# Substitutions in a minibinder against a putative pterin-4-alpha-carbinolamine dehydratase

The target was a putative pterin-4-alpha-carbinolamine dehydratase.

Target sequence: MAKLSQEQIELNLSKIFGWNLEGGAYIERNITFANFREALAFVNRVGEFAEDANHHPDIDIRYNKVKLRLTTHDENGLTGKDFALAQKINQLLVSRPKAI

Starting minibinder: SAREIRRRLRRLGREHIRRFRREVGDDPGIREARRLLEEIVRSDDRDIQEIILAYLRAFADGNLPITRRNFRNLLQAMRLLVREIRQ

This is the structural model for those sequences.
Amino acid sequence: MAKLSQEQIELNLSKIFGWNLEGGAYIERNITFANFREALAFVNRVGEFAEDANHHPDIDIRYNKVKLRLTTHDENGLTGKDFALAQKINQLLVSRPKAI
Amino acid sequence: SAREIRRRLRRLGREHIRRFRREVGDDPGIREARRLLEEIVRSDDRDIQEIILAYLRAFADGNLPITRRNFRNLLQAMRLLVREIRQ
Repeated sequence: MAKLSQEQIELNLSKIFGWNLEGGAYIERNITFANFREALAFVNRVGEFAEDANHHPDIDIRYNKVKLRLTTHDENGLTGKDFALAQKINQLLVSRPKAI
Repeated sequence: SAREIRRRLRRLGREHIRRFRREVGDDPGIREARRLLEEIVRSDDRDIQEIILAYLRAFADGNLPITRRNFRNLLQAMRLLVREIRQ
């Protein structure tokens, strides 16, 4: 996919809650879970989506806190792939079970 | 149904405008958010309504914390999406 313009980035970002544009070149999502087990389960589901899309986020896990970062390295910027995966990840967050 | 989505948007919107006002105070963005939300509710654009409903559900479920940053992001999202409705 082609690198998105600033206007395209802003419109796509408006459609996915909780993601922030960082450094003009990537989008980032921070999530806190009730415990480590739930954080790992979430990361495993993100991994399944990433493999299916052949597009992979940077994933940082610190106990019950997960940071996801999406960019398209080959384009040195953001593409539709980044936003498509972020949207699928948001769907997972909306349907997650309540904290114990 | 479209009526049900509008009802949920109005209910969650009103609840969260109160929560945001508590966080940001008497910010002019509160009046703007209320106006934009009503415009989205009145629209025929189901996709935009569902996007904003997902935002509000995320705040209600605790997936997004009530902060000044998240209020600004929601406000900006509504601004851009309302421009799409007006086209």

Every structure and binding outcome described here was predicted by computation rather than measured.

## The binder's loop and its flanking helices

Against the target, L64->V, in the binder's loop between helices 3 and 4, made for a better predicted binder. Leucine had rested against target F17 and G18, whereas valine kept only F17. Binder Y55 gained contact with target S14, and binder N63 added a hydrogen bond to target R29. The shorter side chain may have let its neighbours settle closer. This mutant became the incumbent.

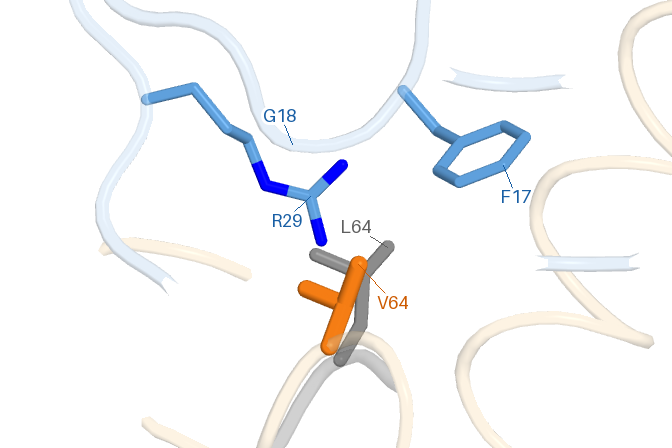
L64->V, with the old side chain in gray, the new one in orange, and target F17, G18 and R29 in blue. Throughout, dashed lines are the polar contacts of just the one model drawn; the text counts only contacts that most of the models share.

With D47->E in helix 3, the binder was expected to hold the target more avidly. Neither aspartate nor the longer glutamate made lasting contact with the target, so the contacts did not explain the gain. The substitution was carried forward.

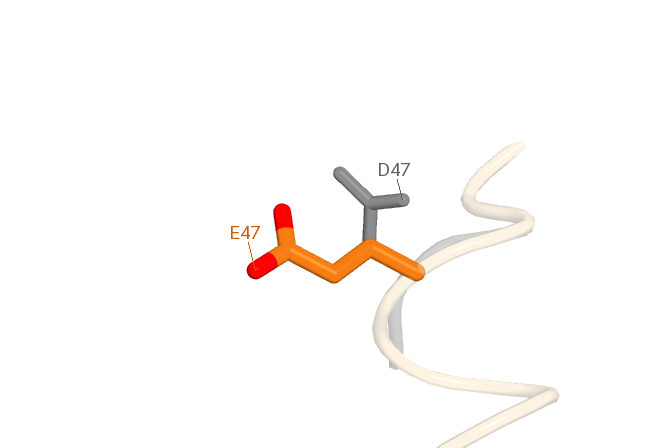
D47->E, with no target residue near enough to be drawn.

Against the incumbent, L80->V in helix 4 was predicted to leave a far better binder. Leucine had lain against target E10 and S14; valine kept both and added L11. Binder L81 shifted from target K15 to S14, and binder N63 lost contact with target L93. A compact, branched side chain probably let helix 4 sit more snugly against the target's helix. This mutant became the incumbent.

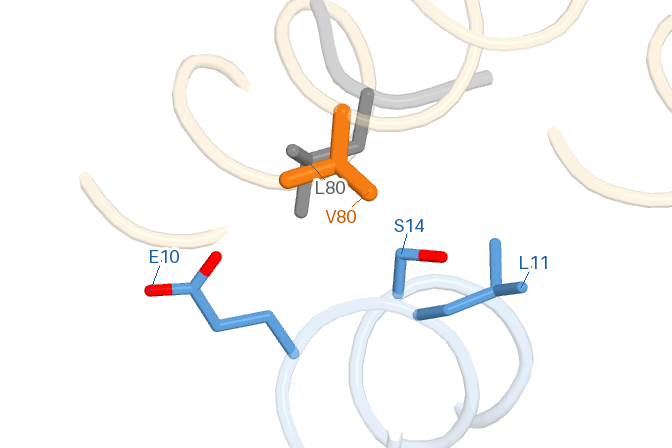
L80->V beside target E10, L11 and S14.

N73->Y, also in helix 4, made for a far worse binder in the prediction. Tyrosine preserved asparagine's hydrogen bond to target N20 and also packed against that residue, so the contacts alone did not account for the drop. The ring may have been too bulky for this polar site. N73 stayed.

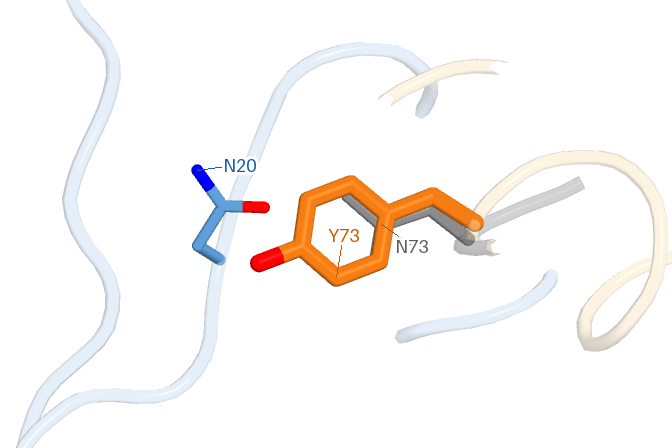
N73->Y beside target N20.

With Y55->W in helix 3, the modelled binding was tighter. Tyrosine had hydrogen-bonded to the backbone of target L13 and S14 while leaning on S14 and F17. Tryptophan gave up the L13 bond, kept the rest and reached target I16, suggesting that its broader ring covered this largely nonpolar patch better. Binder V64 also picked up target G18, and binder R69 formed a hydrogen bond to target N20. W55 joined the incumbent.

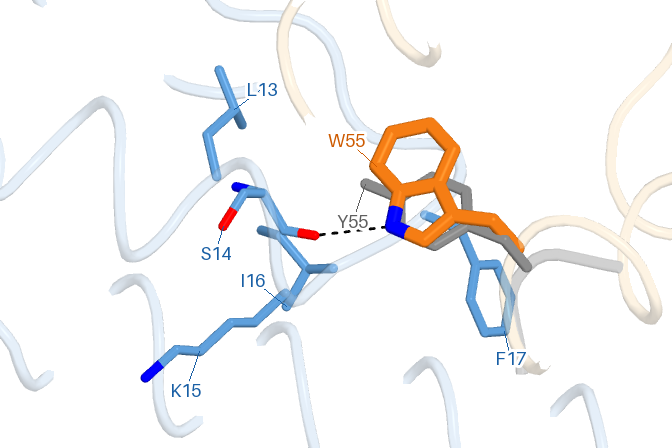
Y55->W with target L13, S14, K15, I16 and F17.

Compared with the incumbent, I48->V in helix 3 was predicted to leave binding about the same. Neither side chain steadily engaged the target, which was consistent with the loss of a methyl group mattering little. I48 was retained.

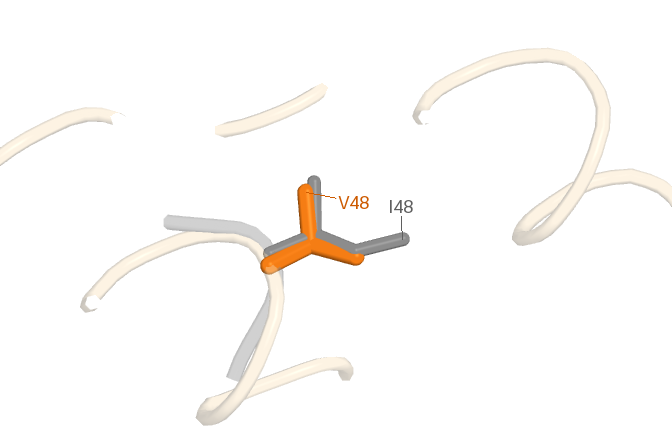
I48->V, with no target residue close enough to show.

## Helix 4 and the acidic side chains

V80->W made for a far worse computed binder. Valine had nestled against target E10, L11 and S14, but the mutant could not be placed reliably on the target, leaving its contacts unknown. The large indole presumably did not fit between the helices. The substitution was discarded.

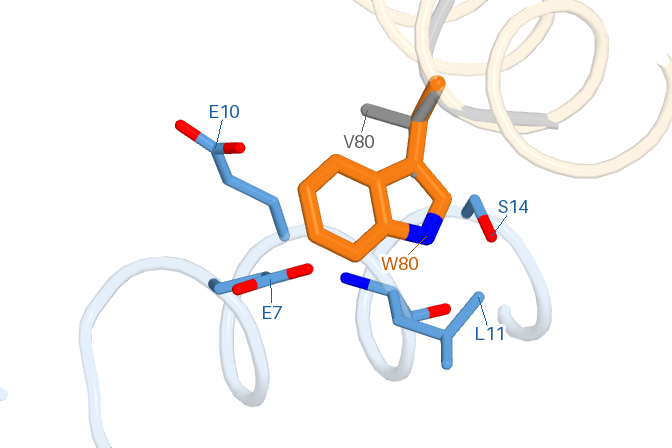
V80->W laid onto the incumbent's pose, with target E7, E10, L11 and S14.

With V80->K at the same position, the binder was expected to bind less avidly. Lysine formed a salt bridge with target E7 and still touched E10 and L11, but lost S14. The ion pair apparently could not replace a close fit. Leucine, tryptophan and lysine had all trailed valine, pointing to a preference for a short side chain, and V80 stayed.

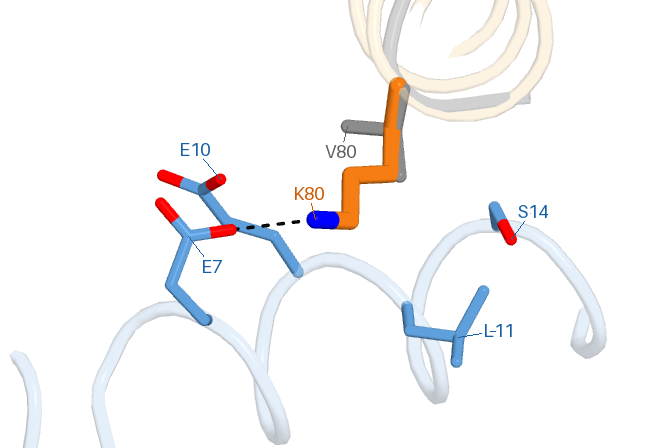
V80->K with target E7, E10, L11 and S14.

Against the incumbent, E84->I in helix 4 left predicted binding essentially unchanged. Glutamate had rested on target L11 with its negative charge close to that of target E7. Isoleucine removed the like-charge pairing but only grazed L11, so a benefit and a cost may have cancelled. It was not adopted.

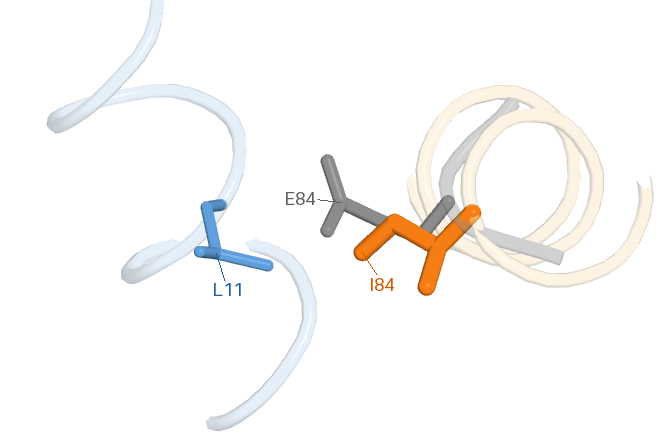
E84->I beside target L11.

D61->E in helix 3 made for a binder of about the same predicted strength. Aspartate had both packed against target K98 and formed a salt bridge with it. Glutamate kept only the packing, which suggested that the bridge contributed little. D61 remained.

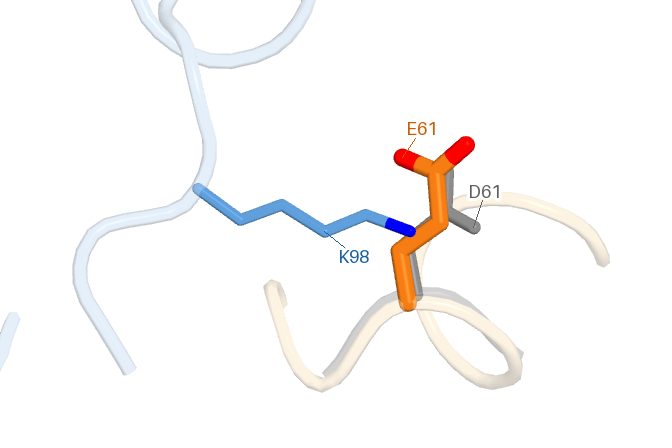
D61->E beside target K98.

With L81->T in helix 4, the computed binding weakened. Leucine had sat against target S14, which the smaller, more polar threonine scarcely reached. The thinner contact was a plausible cause, perhaps along with threonine's lower tendency to form helices. The incumbent kept L81.

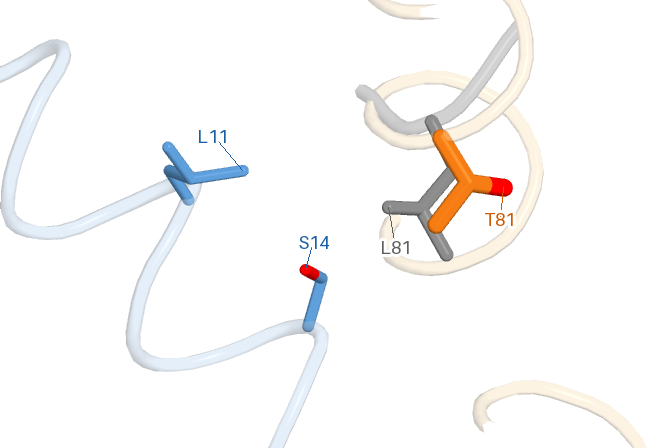
L81->T with target L11 and S14.

Relative to the incumbent, D61->N was predicted to leave the binder about as good. The neutral amide lost the salt bridge to target K98 and had no lasting target contact. As with glutamate, the result implied that this pairing was dispensable, as solvent-exposed salt bridges often are. The mutant was set aside.

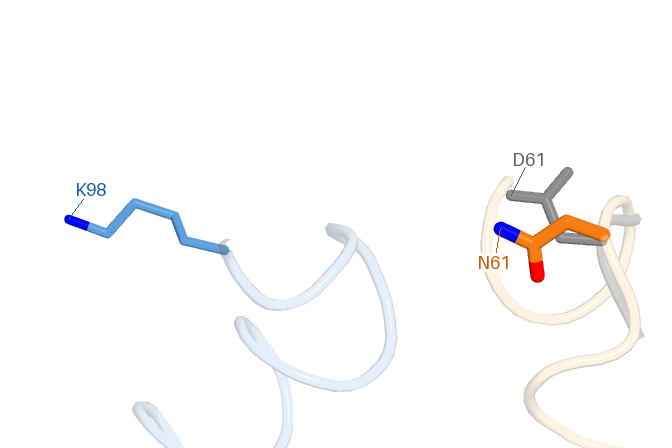
D61->N with target K98.

## The loop and the face toward the target's helix

V64->Y in the binder's loop made for a worse predicted binder. Tyrosine touched target F17 and G18 just as valine had, but binder A54 lost target F17 and binder R69 lost its hydrogen bond to target N20. Since leucine had also trailed valine, extra bulk here seemed to disturb contacts elsewhere. V64 was kept.

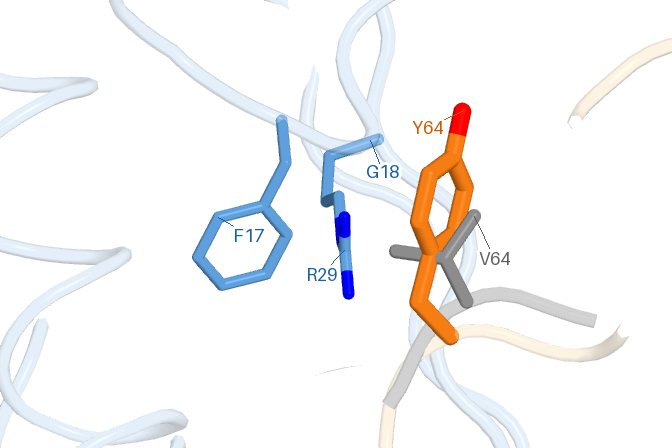
V64->Y with target F17, G18 and R29.

With Q76->R in helix 4, the binder was expected to bind much as before. Glutamine had only brushed target E10. Arginine, although opposite in charge to that glutamate, found no steady partner on the target. The incumbent was unchanged.

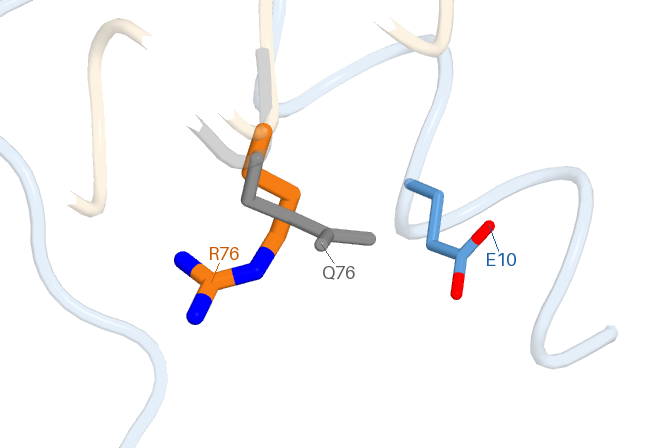
Q76->R with target E10.

Against the incumbent, A77->V in helix 4 was predicted to leave a far poorer binder. Both side chains met target S14, but with valine, binder W55 lost that serine, binder A54 lost target F17, and binder R69 lost its hydrogen bond to target N20. The added methyl groups probably wedged apart a closely fitted region. A77 stayed.

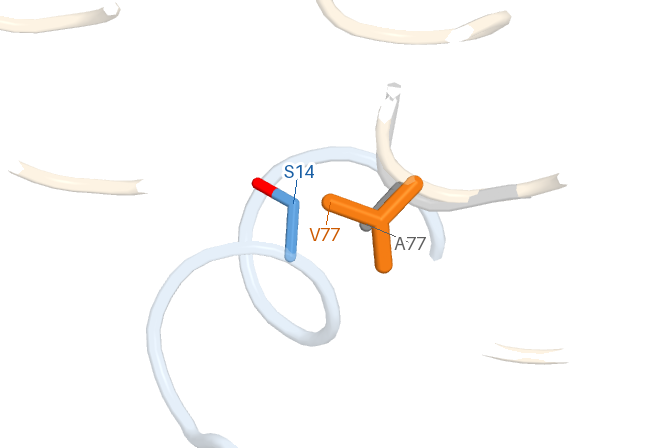
A77->V beside target S14.

E84->V made no appreciable difference to modelled binding. Like isoleucine, valine removed the negative charge near target E7 while reducing the contact with target L11 to a faint touch. Neither branched hydrophobic residue offered a net advantage at this end of helix 4, and E84 remained.

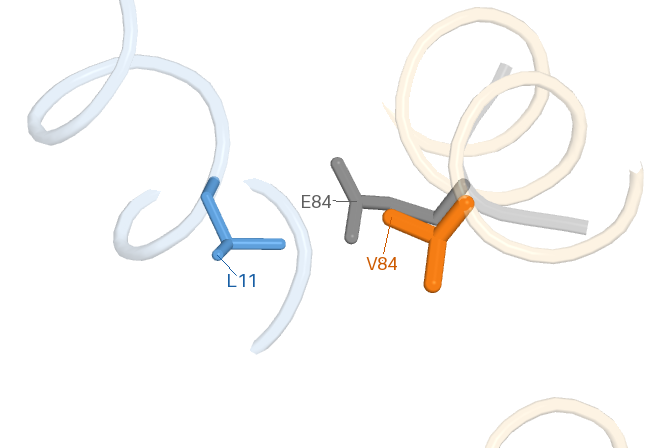
E84->V beside target L11.

With L81->F, the binder was predicted to grip the target less well. Phenylalanine lay against target S14 as leucine had, so the contacts gave no clear reason. Taken with threonine, the result suggested that a medium-sized aliphatic side chain suited this position. The substitution was dropped.

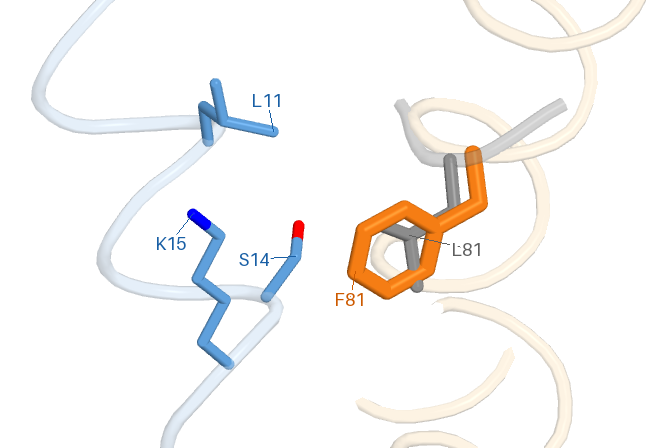
L81->F with target L11, S14 and K15.

## Polar contacts with the target's strand

Compared with the incumbent, N73->Q was predicted to leave a poorer binder. Glutamine still hydrogen-bonded to target N20, but binder R69 no longer did. The extra methylene may have upset the geometry around that shared partner. Both larger replacements had fared worse than asparagine, which was retained.

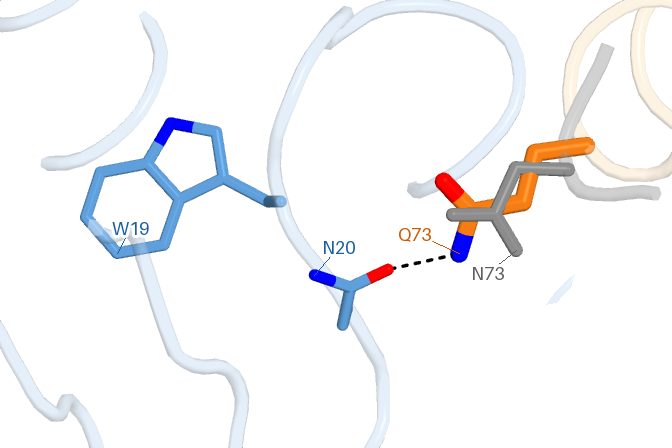
N73->Q with target W19 and N20.

R69->Y in helix 4 made for a worse computed binder. Arginine had formed a salt bridge with target E22 while hydrogen-bonding to and resting against target N20. Tyrosine kept only the packing against N20, and binder V64 lost target G18. The missing polar interactions were the likeliest cause, and R69 stayed.

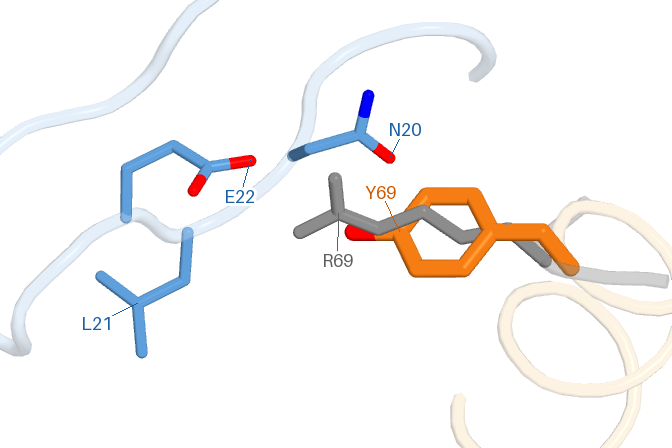
R69->Y with target N20, L21 and E22.

## The whole interface

The best design of the series carried D47->E, Y55->W, L64->V and L80->V. It was predicted to bind far better than the starting minibinder, and its interface was modelled with confidence.

Final sequence: SAREIRRRLRRLGREHIRRFRREVGDDPGIREARRLLEEIVRSDDREIQEIILAWLRAFADGNVPITRRNFRNLLQAMRVLVREIRQ

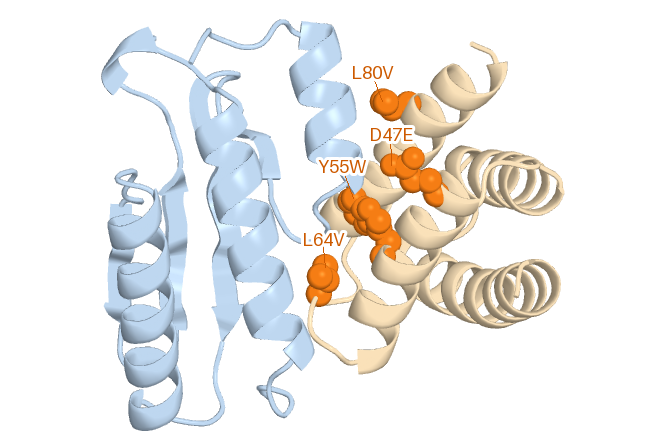
The final complex, with the target in pale blue, the binder in pale orange, and side chains that differ from the start as orange spheres.

The predictions favored a close fit along the target's helix at E10, L11 and S14. On the binder, that meant a tiny alanine at 77, a compact valine at 80 and a leucine at 81. Around target I16, F17 and G18, they favored a broad tryptophan at binder position 55, hydrogen-bonded to the target backbone, and a small valine at 64, with binder A54 and A58 also lying against F17. At target N20 and E22, they favored a short amide at binder position 73 and a positively charged arginine at 69.

Glutamate was preferred at binder position 47 without an evident contact, while the substitutions tried at 48, 61, 76 and 84 made little predicted difference. The changes to avoid were added bulk at binder positions 64, 73, 77 and 80, a small polar or aromatic residue at 81, and loss of the polar contacts at 69.